Q: The target is a bacterial glutaredoxin, with this sequence: MPRAILEETHIHAAIRDKVAQQHHDIVAEVSAAVERNAVVVVGMGMNPMCKKARKALDAAGQAHAYLEYGNYFNTWRRRNALKMWTGWATFPMVFVKGTLVGGAQELEALLASGAFKTLLK

The starting minibinder is: MESLIEEAVEAAKNKDYDRFEILFDELKIILYNSKELVKEAMEIAKKAGGDTFLYKVLKKELEELEKNQ

Predicted complex (target, then binder):
Amino acid sequence: MPRAILEETHIHAAIRDKVAQQHHDIVAEVSAAVERNAVVVVGMGMNPMCKKARKALDAAGQAHAYLEYGNYFNTWRRRNALKMWTGWATFPMVFVKGTLVGGAQELEALLASGAFKTLLK
Amino acid sequence: MESLIEEAVEAAKNKDYDRFEILFDELKIILYNSKELVKEAMEIAKKAGGDTFLYKVLKKELEELEKNQ
């Protein structure tokens, strides 16, 4: 079943632009990085899981782009736009060939199983 | 607030940083822009586990709030 998203027809016209603009800047930046790079890690400062994901990719010999947005307090409202866009509640968010695979634990599982190489194709 | 802080301290102690982030998302709303509440949360975190990961995160926020004075 697809993730539930409130349809635009159920958002009052007076607030539609405001709702759309809340996702625009940071979502566009991440989308562009995902288009240009096979693997993208989107993270935040102080979060050890972001370093864990990057170390797993480095150990696998896999180049990746890293985008970092603030830390636990700093810029958290802007980071929330990424959570609303993807439906993923925590950082990092790891993208492989445009597909969100999850955070560090999900990435490590894909690397360990060998399924990661399939996603690169 | 106190039970949320204790849960966050335990989550980080167990290296469950995904759970820590979820708990912290709730906590930061309570603490929003209040030096007094951040200091109180730091005392609770220190009492719960000393120089914990949560204590370090809160200390960084307090430093940021004090720079804006």
């Amino acid at each position: 079943m697809p993730r539930a998203i409130l349809e635009e027809t159920h958002i009052h016209a007076a607030i539609r632009d405001k709702v759309a603009q809340q996702h625009h800047d940071i979502v566009a930046e991440v989308s562009a990085a995902v288009e240009r790079n096979a693997v993208v890690v989107v993270g935040m400062g102080m979060n050890p899981m972001c370093k864990k994901a990057r170390k797993a990719l480095d150990a696998a010999g896999q180049a990746h782009a890293y985008l970092e947005y603030g830390n636990y307090f700093n810029t958290w409202r802007r980071r929330n736009a990424l959570k609303m866009w993807t439906g993923w509640a925590t950082f990092p968010m790891v993208f492989v060939k445009g597909t969100l695979v999850g955070g560090a634990q999900e990435l490590e599982a894909l690397l360990a199983s060998g399924a990661f190489k399939t996603l690169l194709k | 607030m106190e039970s949320l802080i204790e849960e966050a301290v335990e989550a980080a102690k167990n290296k469950d940083y995904d759970r820590f982030e979820i708990l912290f998302d709730e906590l930061k709303i309570i603490l929003y822009n209040s030096k007094e509440l951040v200091k109180e949360a730091m005392e609770i975190a220190k009492k719960a586990g000393g120089d914990t990961f949560l204590y370090k995160v809160l200390k960084k926020e307090l430093e940021e709030l004090e720079k804006n004075q």

A: Every structure here, and every gain or loss in binding, is a computational estimate rather than a measurement.

Q: The first round makes binder edits E21D and F53V. E21 touches target M44, Y72 and T90, forms a salt bridge with K83, and hydrogen-bonds to N47 and the F91 backbone. Binder F53 rests on target P48 and Y72. Should I expect a boost in binding?

A: No, expect a large decline, with no reliable pose. Both side chains shrink, so aspartate may fall short of its polar partners while valine leaves a gap. The starting design remains the parent sequence, which changes only when a variant beats it.

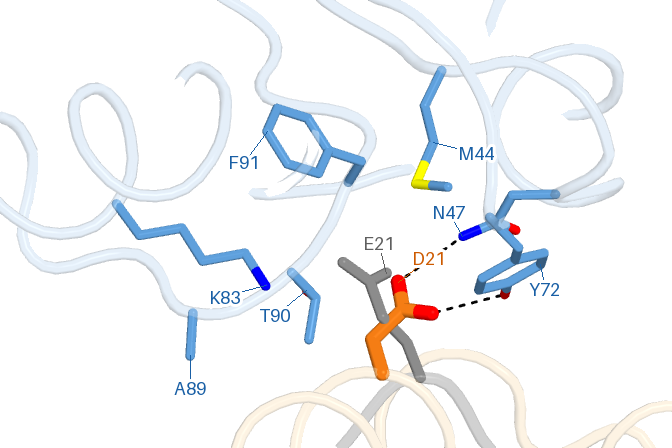
E21D, old side chain gray and new orange, with target residues including N47, K83 and F91 in blue. Only one of the repeated predictions is pictured each time, with dashes for its possible hydrogen bonds; the text goes by what most predictions agree on, which may be fewer bonds.

Q: Binder I22 touches target T90, and binder F24 lies against target Y72 and F73. Weaker or stronger with I22F and F24H?

A: Much weaker, by prediction, and the binding mode is uncertain. Phenylalanine may crowd position 22, or polar histidine may suit the target's aromatic rings poorly.

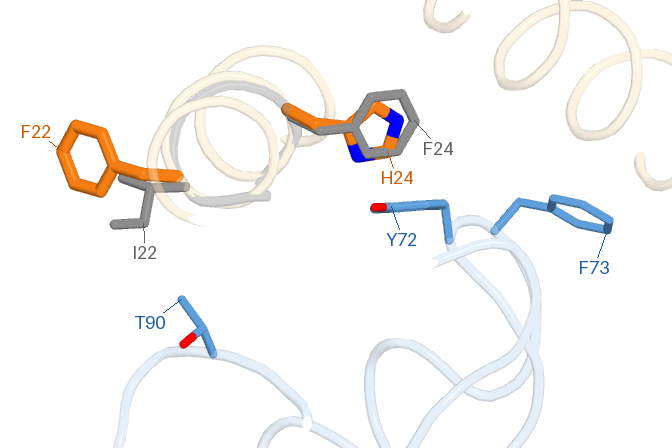
I22F and F24H with target Y72, F73 and T90.

Q: Binder Y17 covers target P48 and M49, and binder V57 meets target M46 and Y72. Which way does binding move with Y17W and V57I?

A: Downward in the prediction, with no dependable placement. Both edits stay hydrophobic but add bulk, so shape may be the problem.

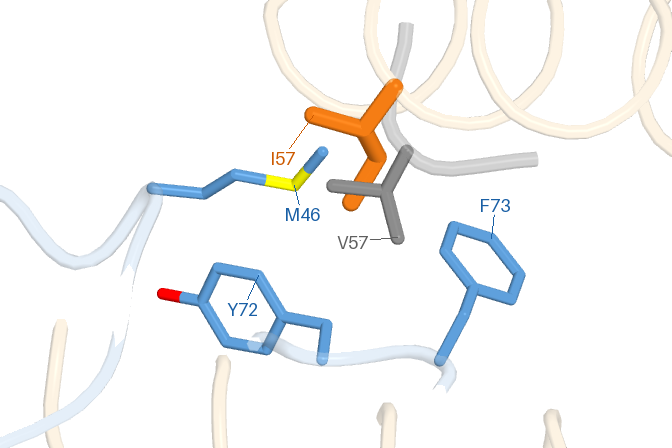
V57I with target M46, Y72 and F73.

Q: Next come E21G and E61D. Binder E21 holds the polar links to target N47, K83 and F91, and binder E61 leans on target F73. Should I expect a boost?

A: No, expect a decline, and no trustworthy pose. Glycine cannot make those side-chain links and tends to destabilize helices, though the shorter acid at 61 could also contribute.

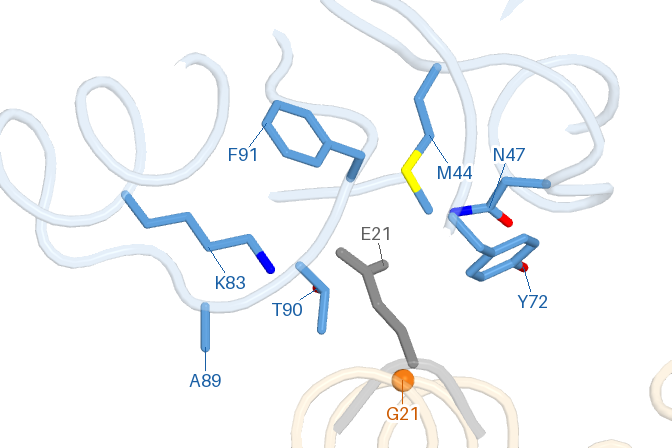
E21G laid onto the parent's pose, with target N47, K83 and F91.

Q: Weaker or stronger with Y17D and L31I? Binder Y17 sits on target P48 and M49, and binder L31 on target F73.

A: Predicted binding is far weaker, with the arrangement unresolved. A small charged group is probably a poor cover for proline and methionine, and isoleucine's different branching may add to the cost.

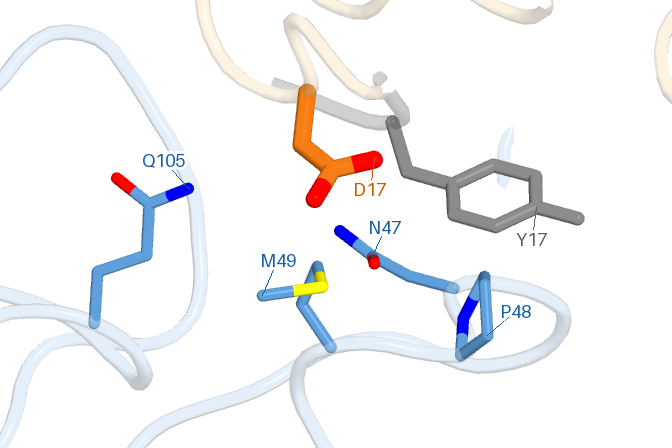
Y17D with target N47, P48, M49 and Q105.

Q: Binder K28 contacts target F73 and W76, near the similarly charged R79, while binder K56 only grazes target M46. In which direction do K28S and K56S take binding?

A: Downward, in the model, and no pose is convincing. Serine removes the possible repulsion, but also the long carbon chain that lay against the rings, which may matter more.

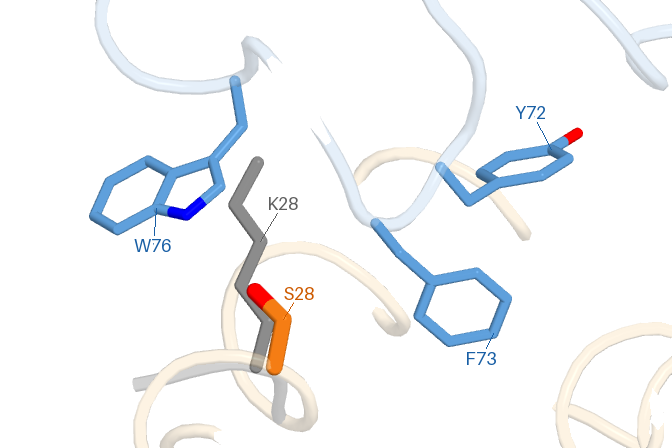
K28S with target Y72, F73 and W76.

Q: Binder D18 touches target T90, and binder L31 touches target F73. Should I expect D18Y with L31E to boost binding?

A: No, expect a steep decline, with no settled pose. Tyrosine may be too large beside the threonine, or glutamate may be a poor substitute for leucine against a nonpolar ring.

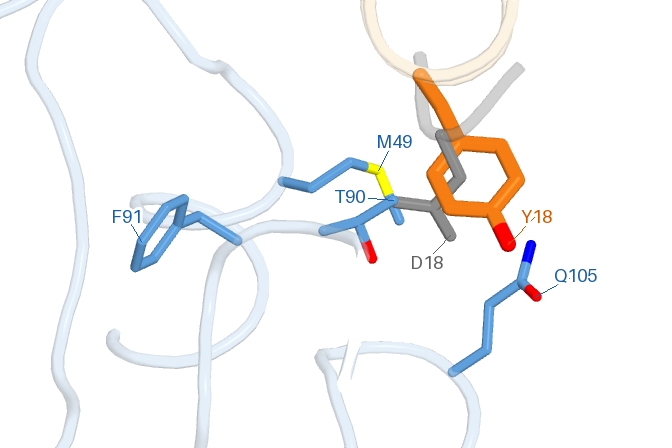
D18Y with target M49, T90, F91 and Q105.

Q: Binder Y17 lies over target P48 and M49, and binder Y32 against target R77. Weaker or stronger with Y17N and Y32L?

A: Far weaker, as computed, and the docking is unclear. Each replacement at 17 has accompanied a loss, which suggests that tyrosine fits well, although none is tested alone.

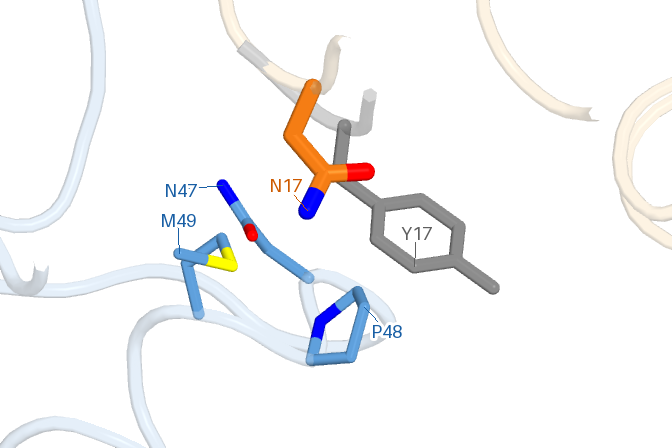
Y17N with target N47, P48 and M49.

Q: Binder F53 contacts target P48 and Y72, and binder L58 contacts target F73. Which way does binding go with F53W and L58W?

A: Sharply downward, by prediction, with no credible pose. Two tryptophans close together on one helix may overfill the interface, but this does not show that each is harmful alone.

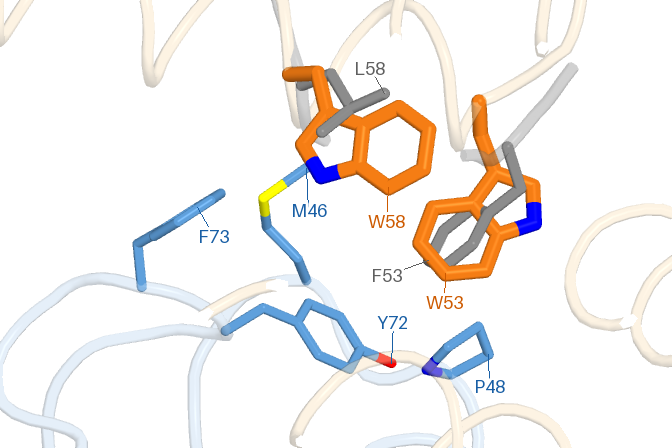
F53W and L58W laid onto the parent's pose, with target M46, P48, Y72 and F73.

Q: Binder F20 meets target Y72, and binder V57 meets target M46 and Y72. Should I expect a boost from F20Y and V57A?

A: No, expect a large drop, and an uncertain pose. The added hydroxyl may lack a partner, while alanine gives up nonpolar surface.

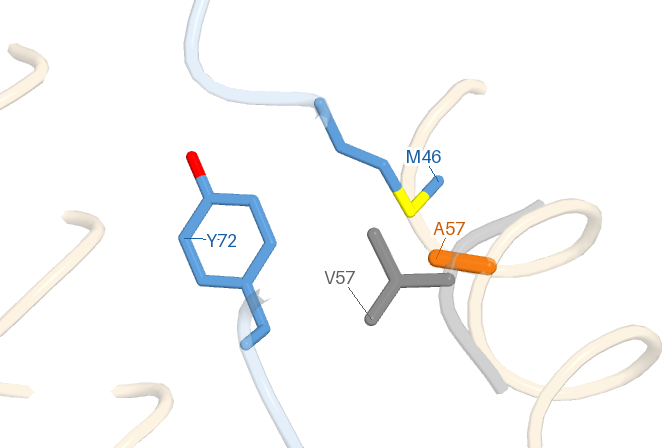
V57A laid onto the parent's pose, with target M46 and Y72.

Q: Binder F53 rests on target P48 and Y72, and binder V57 on target M46 and Y72. Weaker or stronger with F53M and V57L?

A: Weaker in the prediction, without a firm placement. Hydrophobic character alone seems insufficient: the flat ring at 53 or the compact shape at 57 may matter.

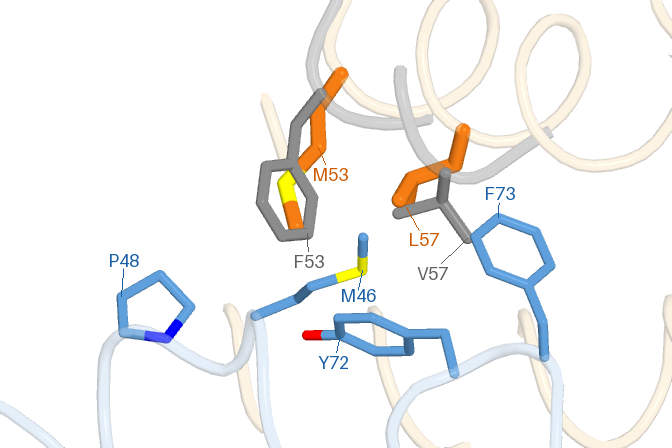
F53M and V57L with target M46, P48, Y72 and F73.

Q: Binder F20 and F53 both touch target Y72, and F53 also reaches target P48. What direction does binding take with F20L and F53R?

A: Steeply downward, as modelled, with no reliable arrangement. Losing both rings and bringing a charge to this nonpolar patch plausibly disrupts the packing.

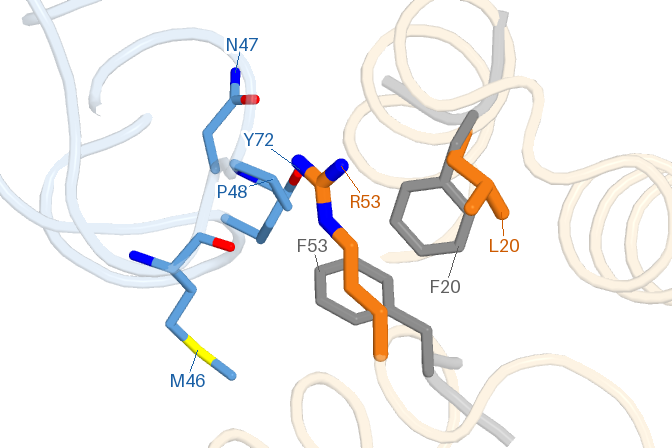
F20L and F53R laid onto the parent's pose, with target M46, N47, P48 and Y72.

Q: Binder F24 sits against target Y72 and F73, and binder Y32 against target R77. Should I expect F24W and Y32W to help?

A: No, expect a decline, with the pose in doubt. Both sites stay aromatic, so the larger rings may simply fit less well.

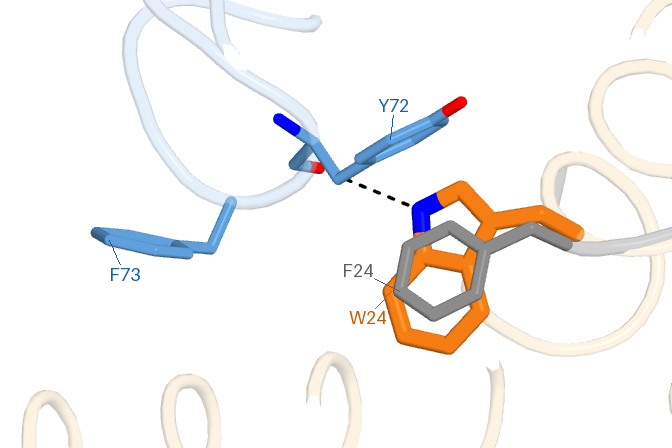
F24W with target Y72 and F73.

Q: Weaker or stronger with F20Y and V57T? Binder F20 contacts target Y72, and binder V57 contacts target M46 and Y72.

A: Much weaker, by prediction, and no pose stands out. Threonine keeps valine's shape, but both edits put a hydroxyl into hydrophobic packing. F20Y now features in two large losses, making it suspect without isolating it.

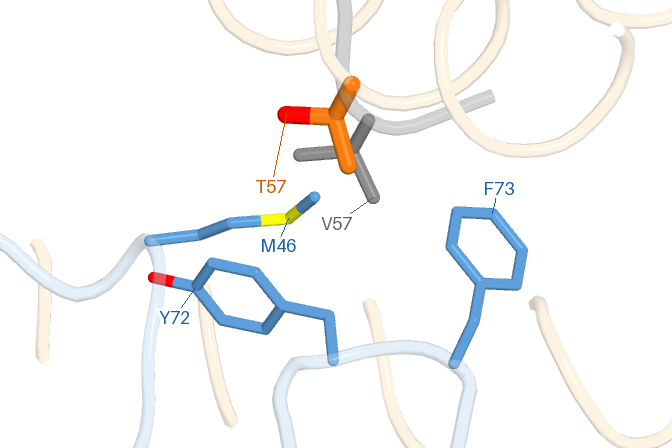
V57T with target M46, Y72 and F73.

Q: Binder F24 touches target Y72 and F73, and binder E61 touches target F73. Which way does binding shift with F24K and E61F?

A: Downward, as computed, with no secure placement. A charge against the target's rings may be costly, and a new ring at 61 evidently does not rescue the pair.

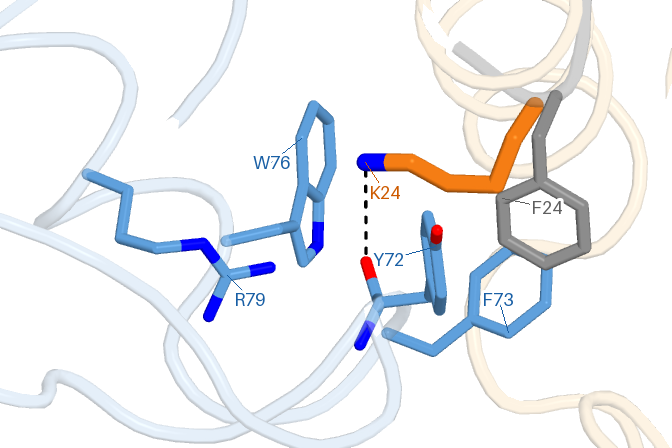
F24K with target Y72, F73, W76 and R79.

Q: Binder F24 and E61 share target F73, with F24 also on target Y72. Should I expect a boost from F24M and E61Q?

A: Yes, a boost is likely, and this variant becomes the parent sequence. Binder M24 and Q61 keep the same partners. Elsewhere, binder D18 gains a hydrogen bond to target T90, and binder Y32 shifts from target R77 to W76. Binder F53 loses target Y72, and binder L58 loses target F73.

These contacts do not clearly explain the gain. Flexible, nonpolar methionine may mould to the rings, and glutamine keeps glutamate's length without its charge, but neither can be credited alone.

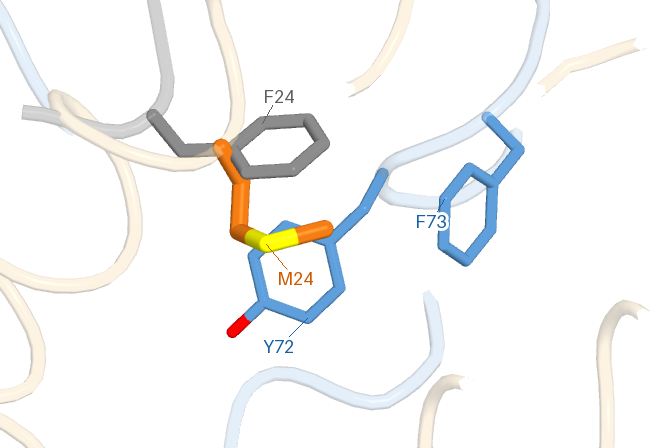
F24M with target Y72 and F73.

Q: Binder M24 lies on target Y72 and F73, and binder Q61 on target F73. Weaker or stronger with M24F and Q61R?

A: Far weaker than the parent sequence, by prediction, with no dependable pose. The variant differs from the starting design only at 61, which suggests that arginine's length or positive charge is unwelcome there. M24 and Q61 stay.

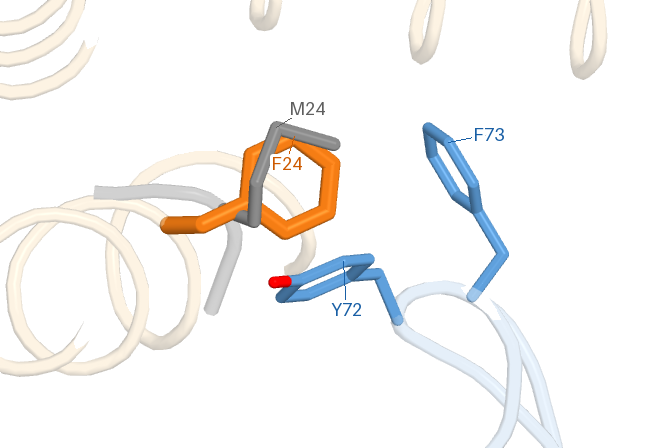
M24F with target Y72 and F73.

Q: Binder K28 contacts target F73 and W76, close to the positive R79, and binder F53 now touches just target P48. In which direction do K28Y and F53W move binding?

A: Strongly upward in the prediction, and both edits are kept. Binder Y28 lies against target F73, N74 and W76. Binder W53 covers target M46 and P48 and hydrogen-bonds to the M46 backbone. Binder L31 and L58 regain target F73, while binder Y32 leaves target W76.

Tyrosine plausibly removes the repulsion while broadening the packing, and tryptophan offers a ring NH that phenylalanine lacks. Their shares cannot be separated. The earlier loss with F53W may therefore reflect L58W or the different parent sequence.

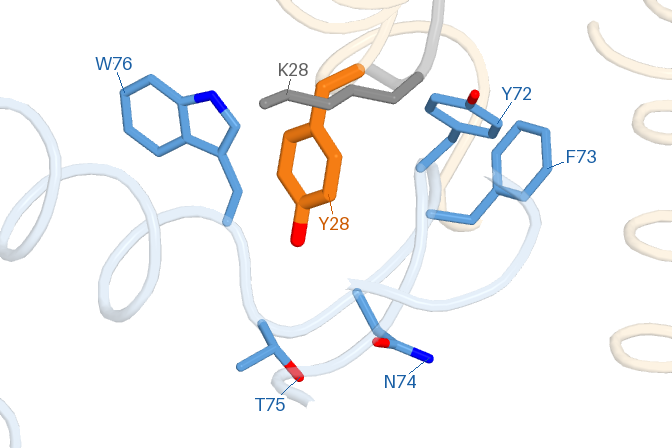
K28Y with target Y72, F73, N74, T75 and W76.

Q: Which design comes out best overall?

A: The one carrying F24M, K28Y, F53W and E61Q, which has a confidently modelled interface and is predicted to bind far better than the start: MESLIEEAVEAAKNKDYDRFEILMDELYIILYNSKELVKEAMEIAKKAGGDTWLYKVLKKQLEELEKNQ

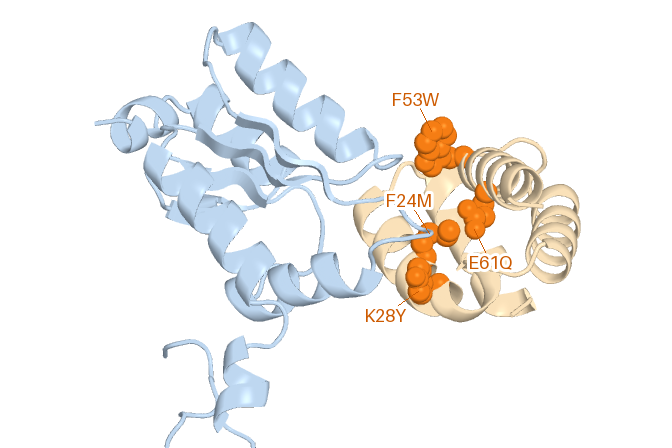
The final complex, target pale blue and binder pale orange, with side chains that differ from the start as orange spheres.

Q: What does this target want from a binder?

A: The predictions favor close, uncharged packing around target Y72, F73 and W76, supplied by the binder's second and fourth helices. That means phenylalanine at 20, flexible methionine at 24, tyrosine at 28, leucines at 31 and 58, compact valine at 57 and neutral glutamine at 61. Target M46, P48 and M49 are covered by binder aromatics: tyrosine at 17 and hydrogen-bonding tryptophan at 53.

They also favor keeping the polar anchors. Binder E21 reaches target N47, K83 and the F91 backbone, binder D25 pairs with target K83, and binder D18 hydrogen-bonds to target T90.

They disfavor shortening binder position 21, putting charged or small polar groups at 17, 24, 31 or 53, adding a hydroxyl at 20, enlarging 57 or 58, and placing arginine at 61. Because the edits come in pairs, these preferences for single positions remain inferences.